# Nanobody mutations at a site on tRNA-specific adenosine deaminase

Target, tRNA-specific adenosine deaminase (possibly a single domain): MKEKKQLKYDIAYLRIASEWSKLSYCKRKQVGAIIVRDRMIISDGYNGTPTGFENCCEDEEGLTKWFVLHAEANAISKVARSTQTCENATLYITLSPCKECSKLIHQSGIKRVVFQYGYRDTTGLEFLEKAGVVVNQIEDLG

Starting nanobody: QVQLVESGGGLVQAEGSLRLSCLVSGDGLLNFSAGWYRQAPGKQREFVARIRFGGRIDYADSVRGRFTISKDNSKKTLYLQMGSLQPEDTAVYYCRLAFLDLYWGQGTQVTVSS

In silico complex, binder last:
């Protein structure tokens, strides 16, 4: 795929991830994620509580509950329950992944991460780059 | 919270130079995409220059060779060195940062007289 065509698709998939972020009921941050393999969207996610739990991310003190899943973790978990695979997939995510999720991203076989906005902790991105995962930021979605 | 404050604008003669600065304050970081945009009266805001995540630099065709973008991470400051200025460069120049969200400065006026 030519570089200009890839950029157009990356923008489109990030826009979809951005729409998915709006579904999050978490109060602190709304993050969306899309996983693409072989030009097909194979999964999606937003940060939230696991299936079967109350749709409330914060405890009585306003802190994120420990079992709240990040958007990328939800998207990867959906693939794990399907006949699809993350091997050689691209992850599109509205906020750069934290170090904890970066381990899962690499271990799942994702080879490329495209994110919109950076996050304070950059150690996850550094890990992904050292692991051979291609990482790009696209902030202008047009 | 992140705030961007531009400075260095003003009135300059054609063929002159100016250096714009954008101070990133609060929790902001310059590790991610940061750049300059401008808006002339009656026109849409347009891209001027950016430093991408990873360090690659992009310029609009209209400023390539005349403007230079740079940054100083220790001072949390983004710069735009503008040379060979022409009246068509007259605009409000905005700094933009893609960190946590998309943040814009309030702008600094650059006016180039003939």
């Amino acid at each position: 795929m030519k570089e200009k065509k890839q950029l157009k698709y990356d923008i489109a998939y990030l826009r979809i991830a951005s729409e998915w972020s709006k579904l999050s009921y978490c109060k602190r941050k709304q993050v969306g994620a899309i996983i693409v393999r072989d030009r097909m969207i194979i999964s999606d996610g937003y940060n939230g509580t696991p299936t079967g739990f109350e749709n409330c991310c914060e405890d009585e003190e306003g802190l994120t509950k420990w079992f709240v899943l990040h958007a990328e973790a939800n998207a990867i978990s959906k693939v794990a329950r399907s006949t699809q695979t993350c091997e050689n997939a691209t992850l599109y995510i509205t906020l750069s992944p934290c170090k904890e999720c970066s381990k899962l991203i690499h271990q799942s076989g994702i080879k490329r991460v495209v994110f919109q906005y950076g996050y304070r902790d950059t150690t996850g991105l550094e890990f992904l780059e050292k692991a051979g995962v291609v990482v790009n930021q696209i902030e202008d979605l047009g | 919270q992140v705030q961007l404050v531009e400075s260095g604008g003003g009135l300059v003669q054609a063929e002159g130079s100016l250096r714009l600065s954008c101070l990133v304050s609060g929790d902001g970081l310059l590790n991610f995409s940061a750049g300059w945009y401008r808006q002339a009266p009656g026109k849409q805001r347009e891209f001027v220059a950016r430093i991408r995540f990873g360090g690659r630099i992009d310029y609009a065709d209209s400023v390539r060779g005349r403007f230079t973008i740079s940054k100083d991470n220790s001072k949390k400051t983004l710069y735009l060195q503008m040379g060979s200025l022409q009246p068509e460069d007259t605009a409000v120049y905005y700094c933009r940062l893609a960190f946590l969200d998309l943040y814009w400065g309030q702008g600094t006026q650059v006016t180039v007289s003939s």

The site comprises a target loop from Gln116 to Thr122, a helix bearing Leu125, Glu126 and Glu129, strand residues Phe115, Val135 and Gln137, and loop residues Leu95, Glu139 and Asp140. Numbering is sequential along each chain and follows no antibody scheme. Residues above 114 belong to the target, and lower numbers to the nanobody unless stated otherwise.

All structures and binding outcomes are computational estimates, and none has been measured. Each design is built on, and compared with, the best one so far, called the template.

## Single positions in the three CDRs

The first design carries Ala98→Asn in CDR3, where alanine touches target Glu139 and makes backbone hydrogen bonds to Gly118 and Gln137. Against the template, it likely loses on binding. Asparagine keeps those bonds and adds contacts with Tyr117 and the Glu139 backbone. However, Arg96 loses its salt bridge to Glu139, which may outweigh the additions.

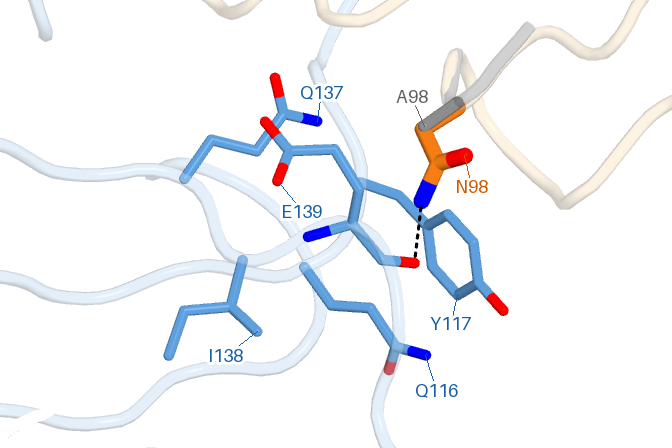
Ala98→Asn near target Tyr117, Gln137 and Glu139, with the old side chain gray, the new one orange and target residues blue. Throughout, dashed lines are the polar contacts of just the one model drawn; the text follows the consensus of the predictions, so the two can differ.

Phe53→Trp enlarges a CDR2 ring that rests on target Phe115, Leu125 and Gln137. The predicted consequence is preserved binding, and the template stays. Tryptophan gives up Gln137, reaches Thr122 and hydrogen-bonds to Glu129, apparently an even trade.

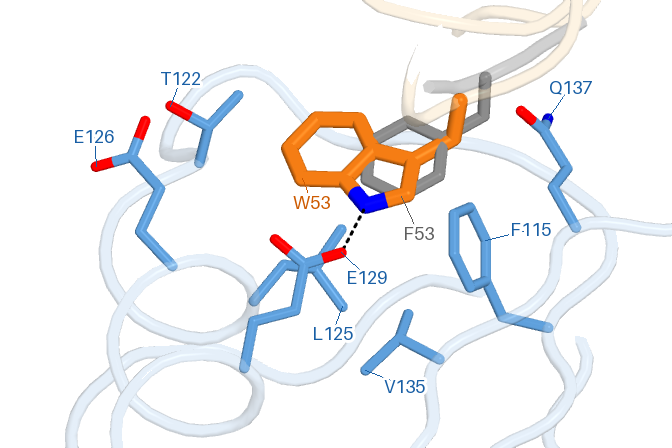
Phe53→Trp among target Phe115, Thr122, Leu125, Glu129 and Gln137.

Phe32→Trp replaces a CDR1 ring lying against target Phe115, Gly118, Thr122, Leu125 and Gln137. The variant shows a large predicted affinity loss. No reliable bound arrangement emerges, perhaps because the indole is too bulky for this space.

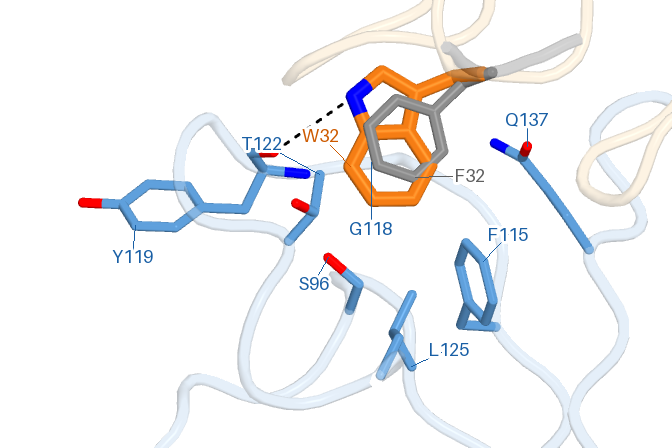
Phe32→Trp beside target Phe115, Gly118, Thr122 and Leu125.

## CDR3 and CDR2 along the loop and helix

The next design combines Phe99→Asp, Leu100→Tyr and Asp101→Ala. Phe99 covers target Gly118 to Arg120, Leu100 touches Tyr119 and bonds to the Gly118 backbone, and Asp101 grazes Tyr117. Together, the mutations likely lose to the template on binding. Asp99 makes only a backbone bond to Gly118, Tyr100 turns to target Lys29, and Ala98 loses its Gly118 bond. Uncovering Tyr119 is a plausible cost, though no mutation is isolated.

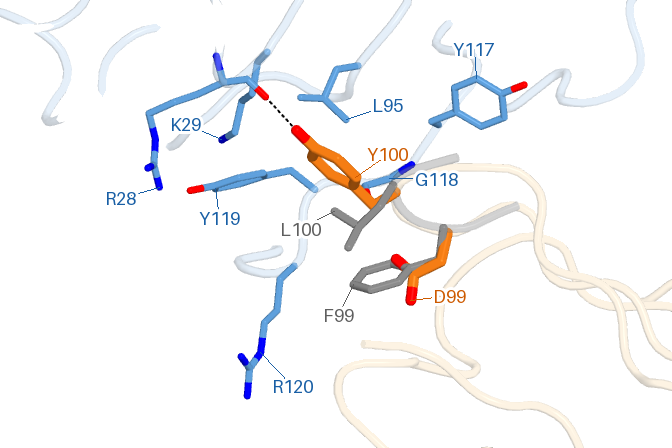
Phe99→Asp and Leu100→Tyr near target Lys29, Gly118, Tyr119 and Arg120.

Phe53→Trp returns with Gly54→Asn and Asp101→Glu. Phe53 contacts Phe115, Leu125 and Gln137, Gly54 has no steady partner, and Asp101 lies at the edge of Tyr117. The expected consequence is strengthened binding, and this design becomes the template. Trp53 spreads across Phe115, Thr122, Leu125, Glu126, Glu129 and Val135, while Asn54 brushes Glu129 and Glu101 remains peripheral. Broader burial of the helix may help, but tryptophan alone only ties, so the gain belongs to the combination.

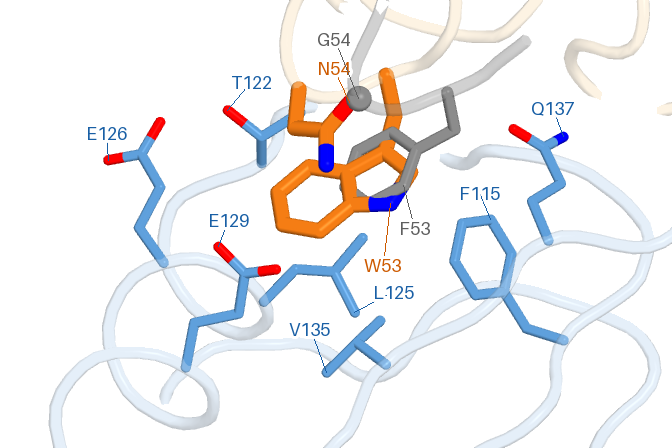
Phe53→Trp and Gly54→Asn with target Phe115, Leu125, Glu126, Glu129 and Val135.

## The acidic pair and the Gly118–Thr122 stretch

Asn31→Leu, Arg96→Lys and Glu101→Arg are introduced together. Asn31 hydrogen-bonds to the target Arg120 backbone, Arg96 forms salt bridges with Glu139 and Asp140, and Glu101 skims Tyr117. Predicted affinity falls. Leu31 touches Asp121 but cannot make the side-chain hydrogen bond, and Lys96 pairs only with Glu139. Arginine's broad guanidinium may suit two acids better, although the other mutations, including a charge reversal, could also contribute.

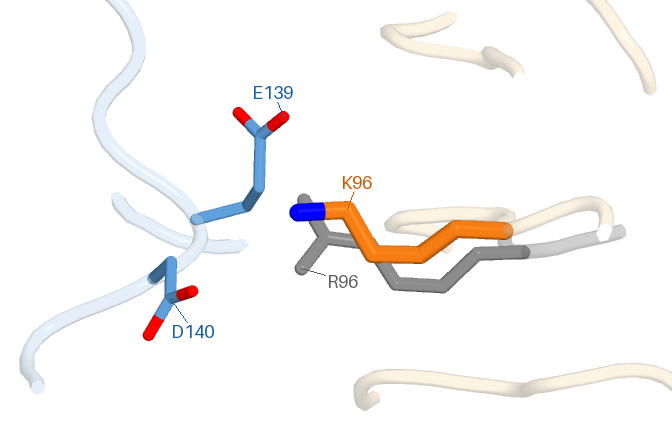
Arg96→Lys facing target Glu139 and Asp140.

Phe32→Tyr adds a hydroxyl to a ring now surrounded by target Ser96, Phe115, Gly118, Tyr119, Asp121, Thr122 and Leu125. It likely ties with the template on binding and is not retained. Tyrosine keeps these contacts and hydrogen-bonds to target Ser96 and the backbone of Tyr119 and Asp121. The bonds may merely repay the cost of removing the hydroxyl from water.

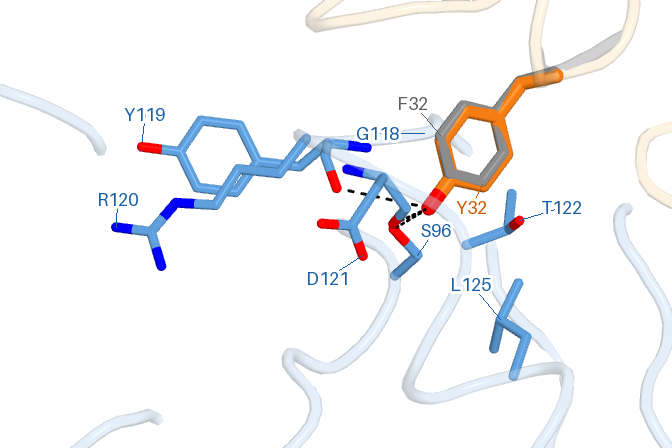
Phe32→Tyr with target Ser96, Tyr119, Asp121 and Thr122.

Phe32→Glu, Arg96→Tyr and Leu102→Arg alter that same ring, the arginine bridging Glu139 and Asp140, and a leucine resting on Tyr117. The modelled consequence is greatly weakened binding. Glu32 retains only Gly118, Tyr96 offers Glu139 a neutral hydrogen bond, and both backbone bonds to Gln137 disappear. Arg102 supplies a new salt bridge to Glu139, but this seems insufficient to offset the other changes, which include placing a negative charge near Asp121.

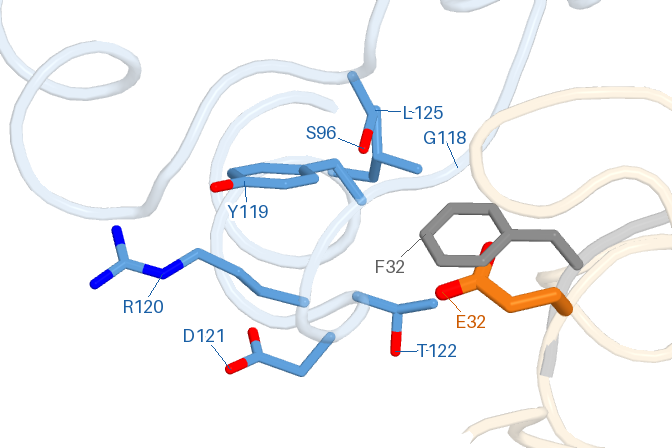
Phe32→Glu near target Gly118, Asp121, Thr122 and Leu125.

Phe32→Tyr is next paired with Phe99→Tyr and Leu102→Phe. Phe32 sits against the loop and Leu125, Phe99 spans Gly118 to Arg120, and Leu102 meets Tyr117. The result is predicted affinity parity, leaving the template unchanged. Tyr32 repeats its hydrogen bonds, Tyr99 bonds to the Arg120 backbone, and Phe102 extends to Glu139 and Asp140. These conservative changes appear tolerated, but the extra contacts bring no evident benefit.

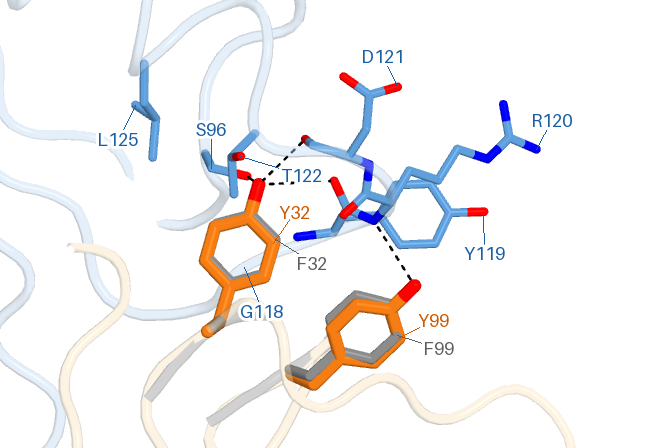
Phe32→Tyr and Phe99→Tyr along target Gly118 to Thr122.

## Position 98 and the base of CDR1

Ala98→Phe puts a ring where alanine touches target Tyr117 and Glu139 and bonds through its backbone to Gly118 and Gln137. Against the template, it likely loses heavily on binding. Phenylalanine keeps these contacts, but the Arg96–Glu139 salt bridge breaks, even as Arg50 gains one to Asp140. A bulky nonpolar group probably disturbs this charged cluster.

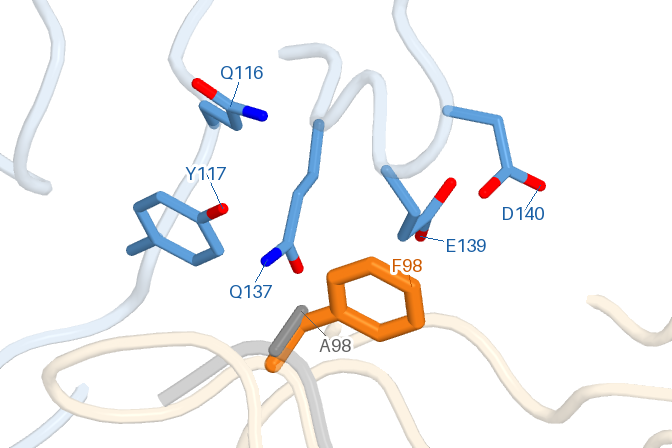
Ala98→Phe beside target Tyr117, Gln137, Glu139 and Asp140.

Ala98→Asn replaces the same alanine between Tyr117 and Glu139, now in the template containing Trp53, Asn54 and Glu101. The predicted consequence is stronger binding, and the mutation is carried forward. Asn98 hydrogen-bonds to Glu139 and the backbone of Gln116 and Gly118, and Leu100 reaches target Leu95. Unlike in the first design, Arg96 keeps its bridge to Glu139. The small amide apparently helps when it can join the polar network without displacing that pair.

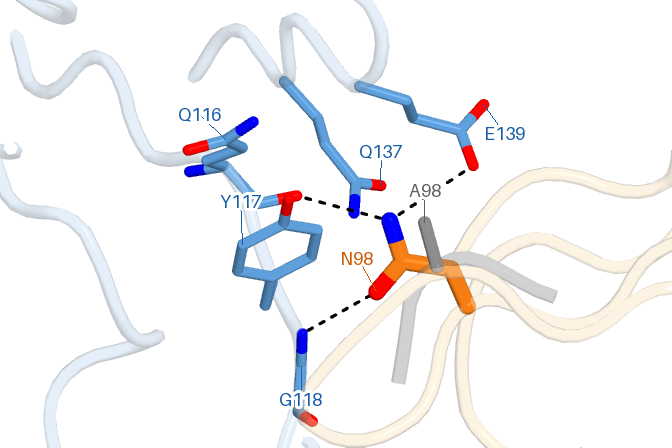
Ala98→Asn with target Gln116, Tyr117, Gly118 and Glu139.

Ala34→Ile changes a CDR1 residue with no consistent target contact. The variant gives a predicted affinity gain and becomes the template. Isoleucine also stays clear of the target, but Asn54 now hydrogen-bonds to Glu129 and Asn98 to Gln137, while a few other contacts lapse, including Asn31's bond to Arg120. The effect is presumably indirect, perhaps through fuller packing inside the nanobody.

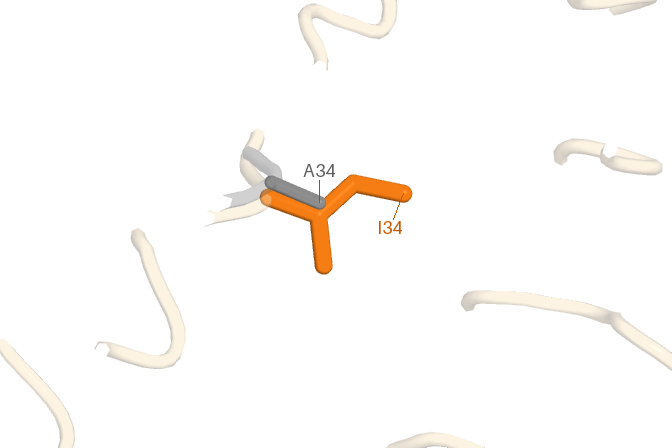
Ala34→Ile, with no target residue near enough to be drawn.

## The CDR3 rim and positions 32 and 33

Glu101→Leu removes a charge that only grazes target Tyr117. Binding is likely far poorer than the template's. The variant yields no dependable complex, which so marginal a contact does not explain. The acid may instead support the shape or solvation of CDR3.

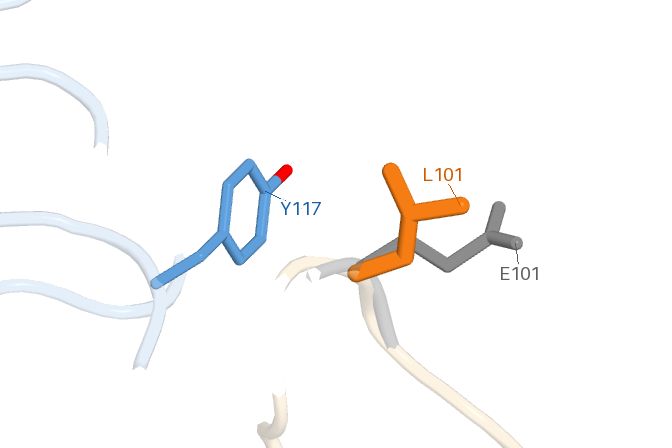
Glu101→Leu near target Tyr117, with the variant laid onto the earlier design's pose.

Phe32→Asn removes a ring whose contacts have narrowed to target Gly118, Tyr119, Asp121 and Thr122. Binding is expected to be preserved, and the template stands. Asn32 touches Gly118 and hydrogen-bonds to the Tyr119 backbone, while Asp27 and Phe99 pick up Arg120. These gains may compensate for the lost packing, so a ring appears dispensable in this template.

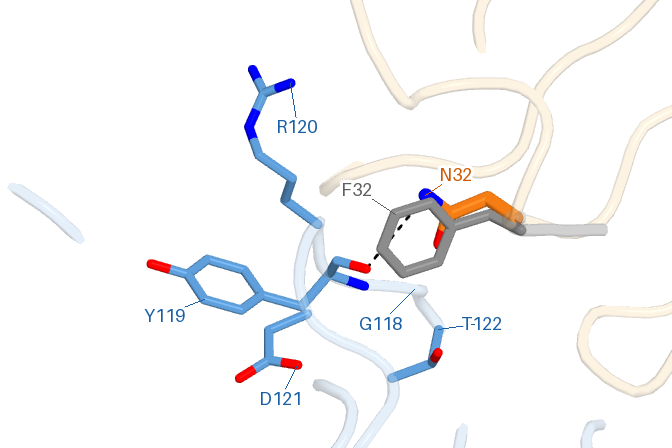
Phe32→Asn along target Gly118, Tyr119, Asp121 and Thr122.

Phe32→Tyr, Ser33→Thr and Leu102→Val alter the ring on that loop, a serine hydrogen-bonded to Glu139, and the leucine on Tyr117. Predicted affinity drops sharply, and no trustworthy binding mode is found. Tyr32 is tolerated in an earlier template, so β-branching at 33 or 102 is a possible cause, but the three effects cannot be separated.

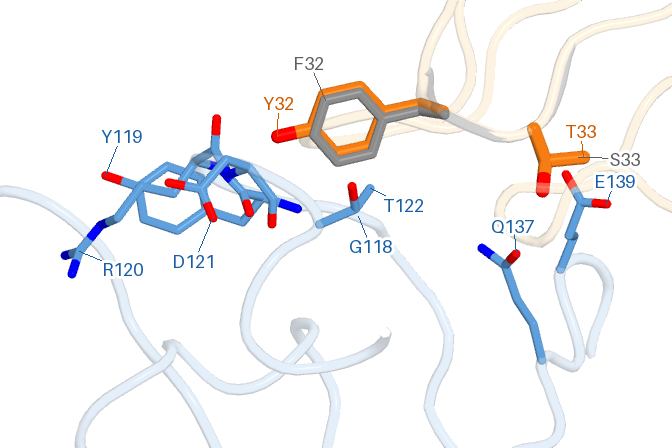
Phe32→Tyr and Ser33→Thr near target Gly118 to Thr122 and Glu139, with the variant laid onto the earlier design's pose.

Ser33→Lys swaps the hydroxyl bonded to target Glu139 for a long, positive side chain. Against the template, it likely loses by a wide margin on binding. The nanobody docks differently, with Lys33 forming a salt bridge to Glu129. Lysine may be too long for the original position despite its complementary charge.

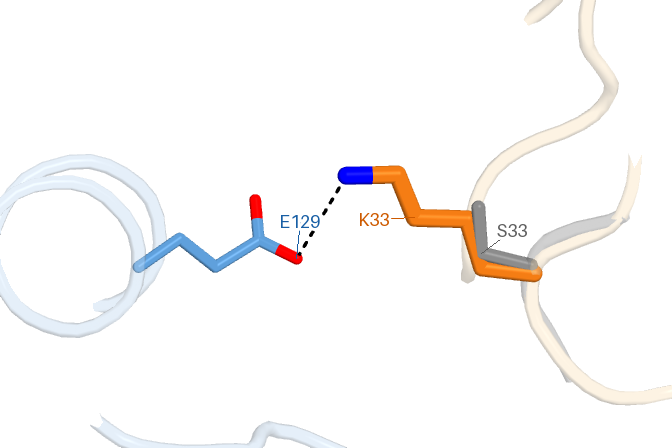
Ser33→Lys with target Glu129, with the old binder laid onto the new pose.

Glu101→Asp shortens the acid at the fringe of target Tyr117. The computed consequence is essentially unchanged binding, so glutamate stays. Aspartate makes the same faint contact. Together with the leucine result, this suggests that charge or polarity matters more here than length.

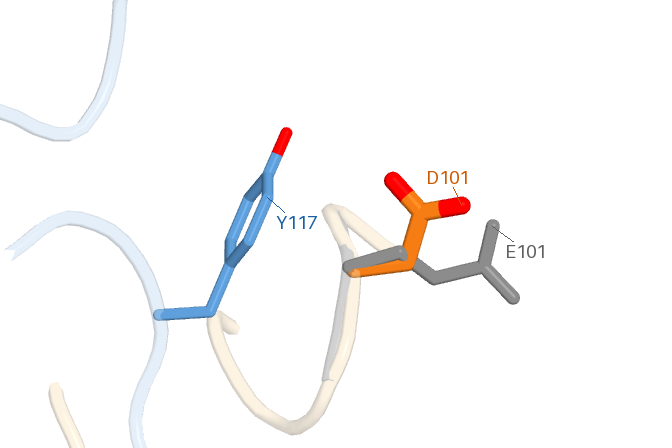
Glu101→Asp beside target Tyr117.

## The complete interface

The best design carries Ala34→Ile, Phe53→Trp, Gly54→Asn, Ala98→Asn and Asp101→Glu. Its interface is modelled with confidence, and it is predicted to bind far better than the starting nanobody.

Final sequence: QVQLVESGGGLVQAEGSLRLSCLVSGDGLLNFSIGWYRQAPGKQREFVARIRWNGRIDYADSVRGRFTISKDNSKKTLYLQMGSLQPEDTAVYYCRLNFLELYWGQGTQVTVSS

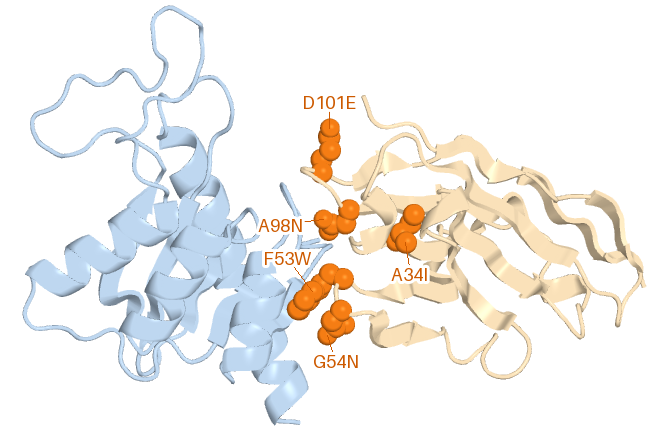
The final complex, with the target pale blue, the binder pale orange and side chains that differ from the start as orange spheres.

The predictions favor a polar network around target Glu139: small Ser33, positive Arg50 and Arg96, the latter also reaching Asp140, and Asn98 where it leaves the Arg96 bridge intact. Along the target loop, they favor nonpolar Phe99, Leu100 and Leu102 against Tyr119 and Tyr117, with backbone bonding to Gly118. Position 32 accepts phenylalanine and, in the templates tested, tyrosine or asparagine. At the helix, the preferred combination places broad, aromatic Trp53 over Leu125 and polar Asn54 at Glu129. With little or no target contact, isoleucine at 34 and an acid at 101 are also favored.

The predictions argue against tryptophan at 32, lysine at 33, phenylalanine at 98 and leucine at 101. Mutations that break the Arg96–Glu139 salt bridge are also best avoided, even when they add contacts elsewhere.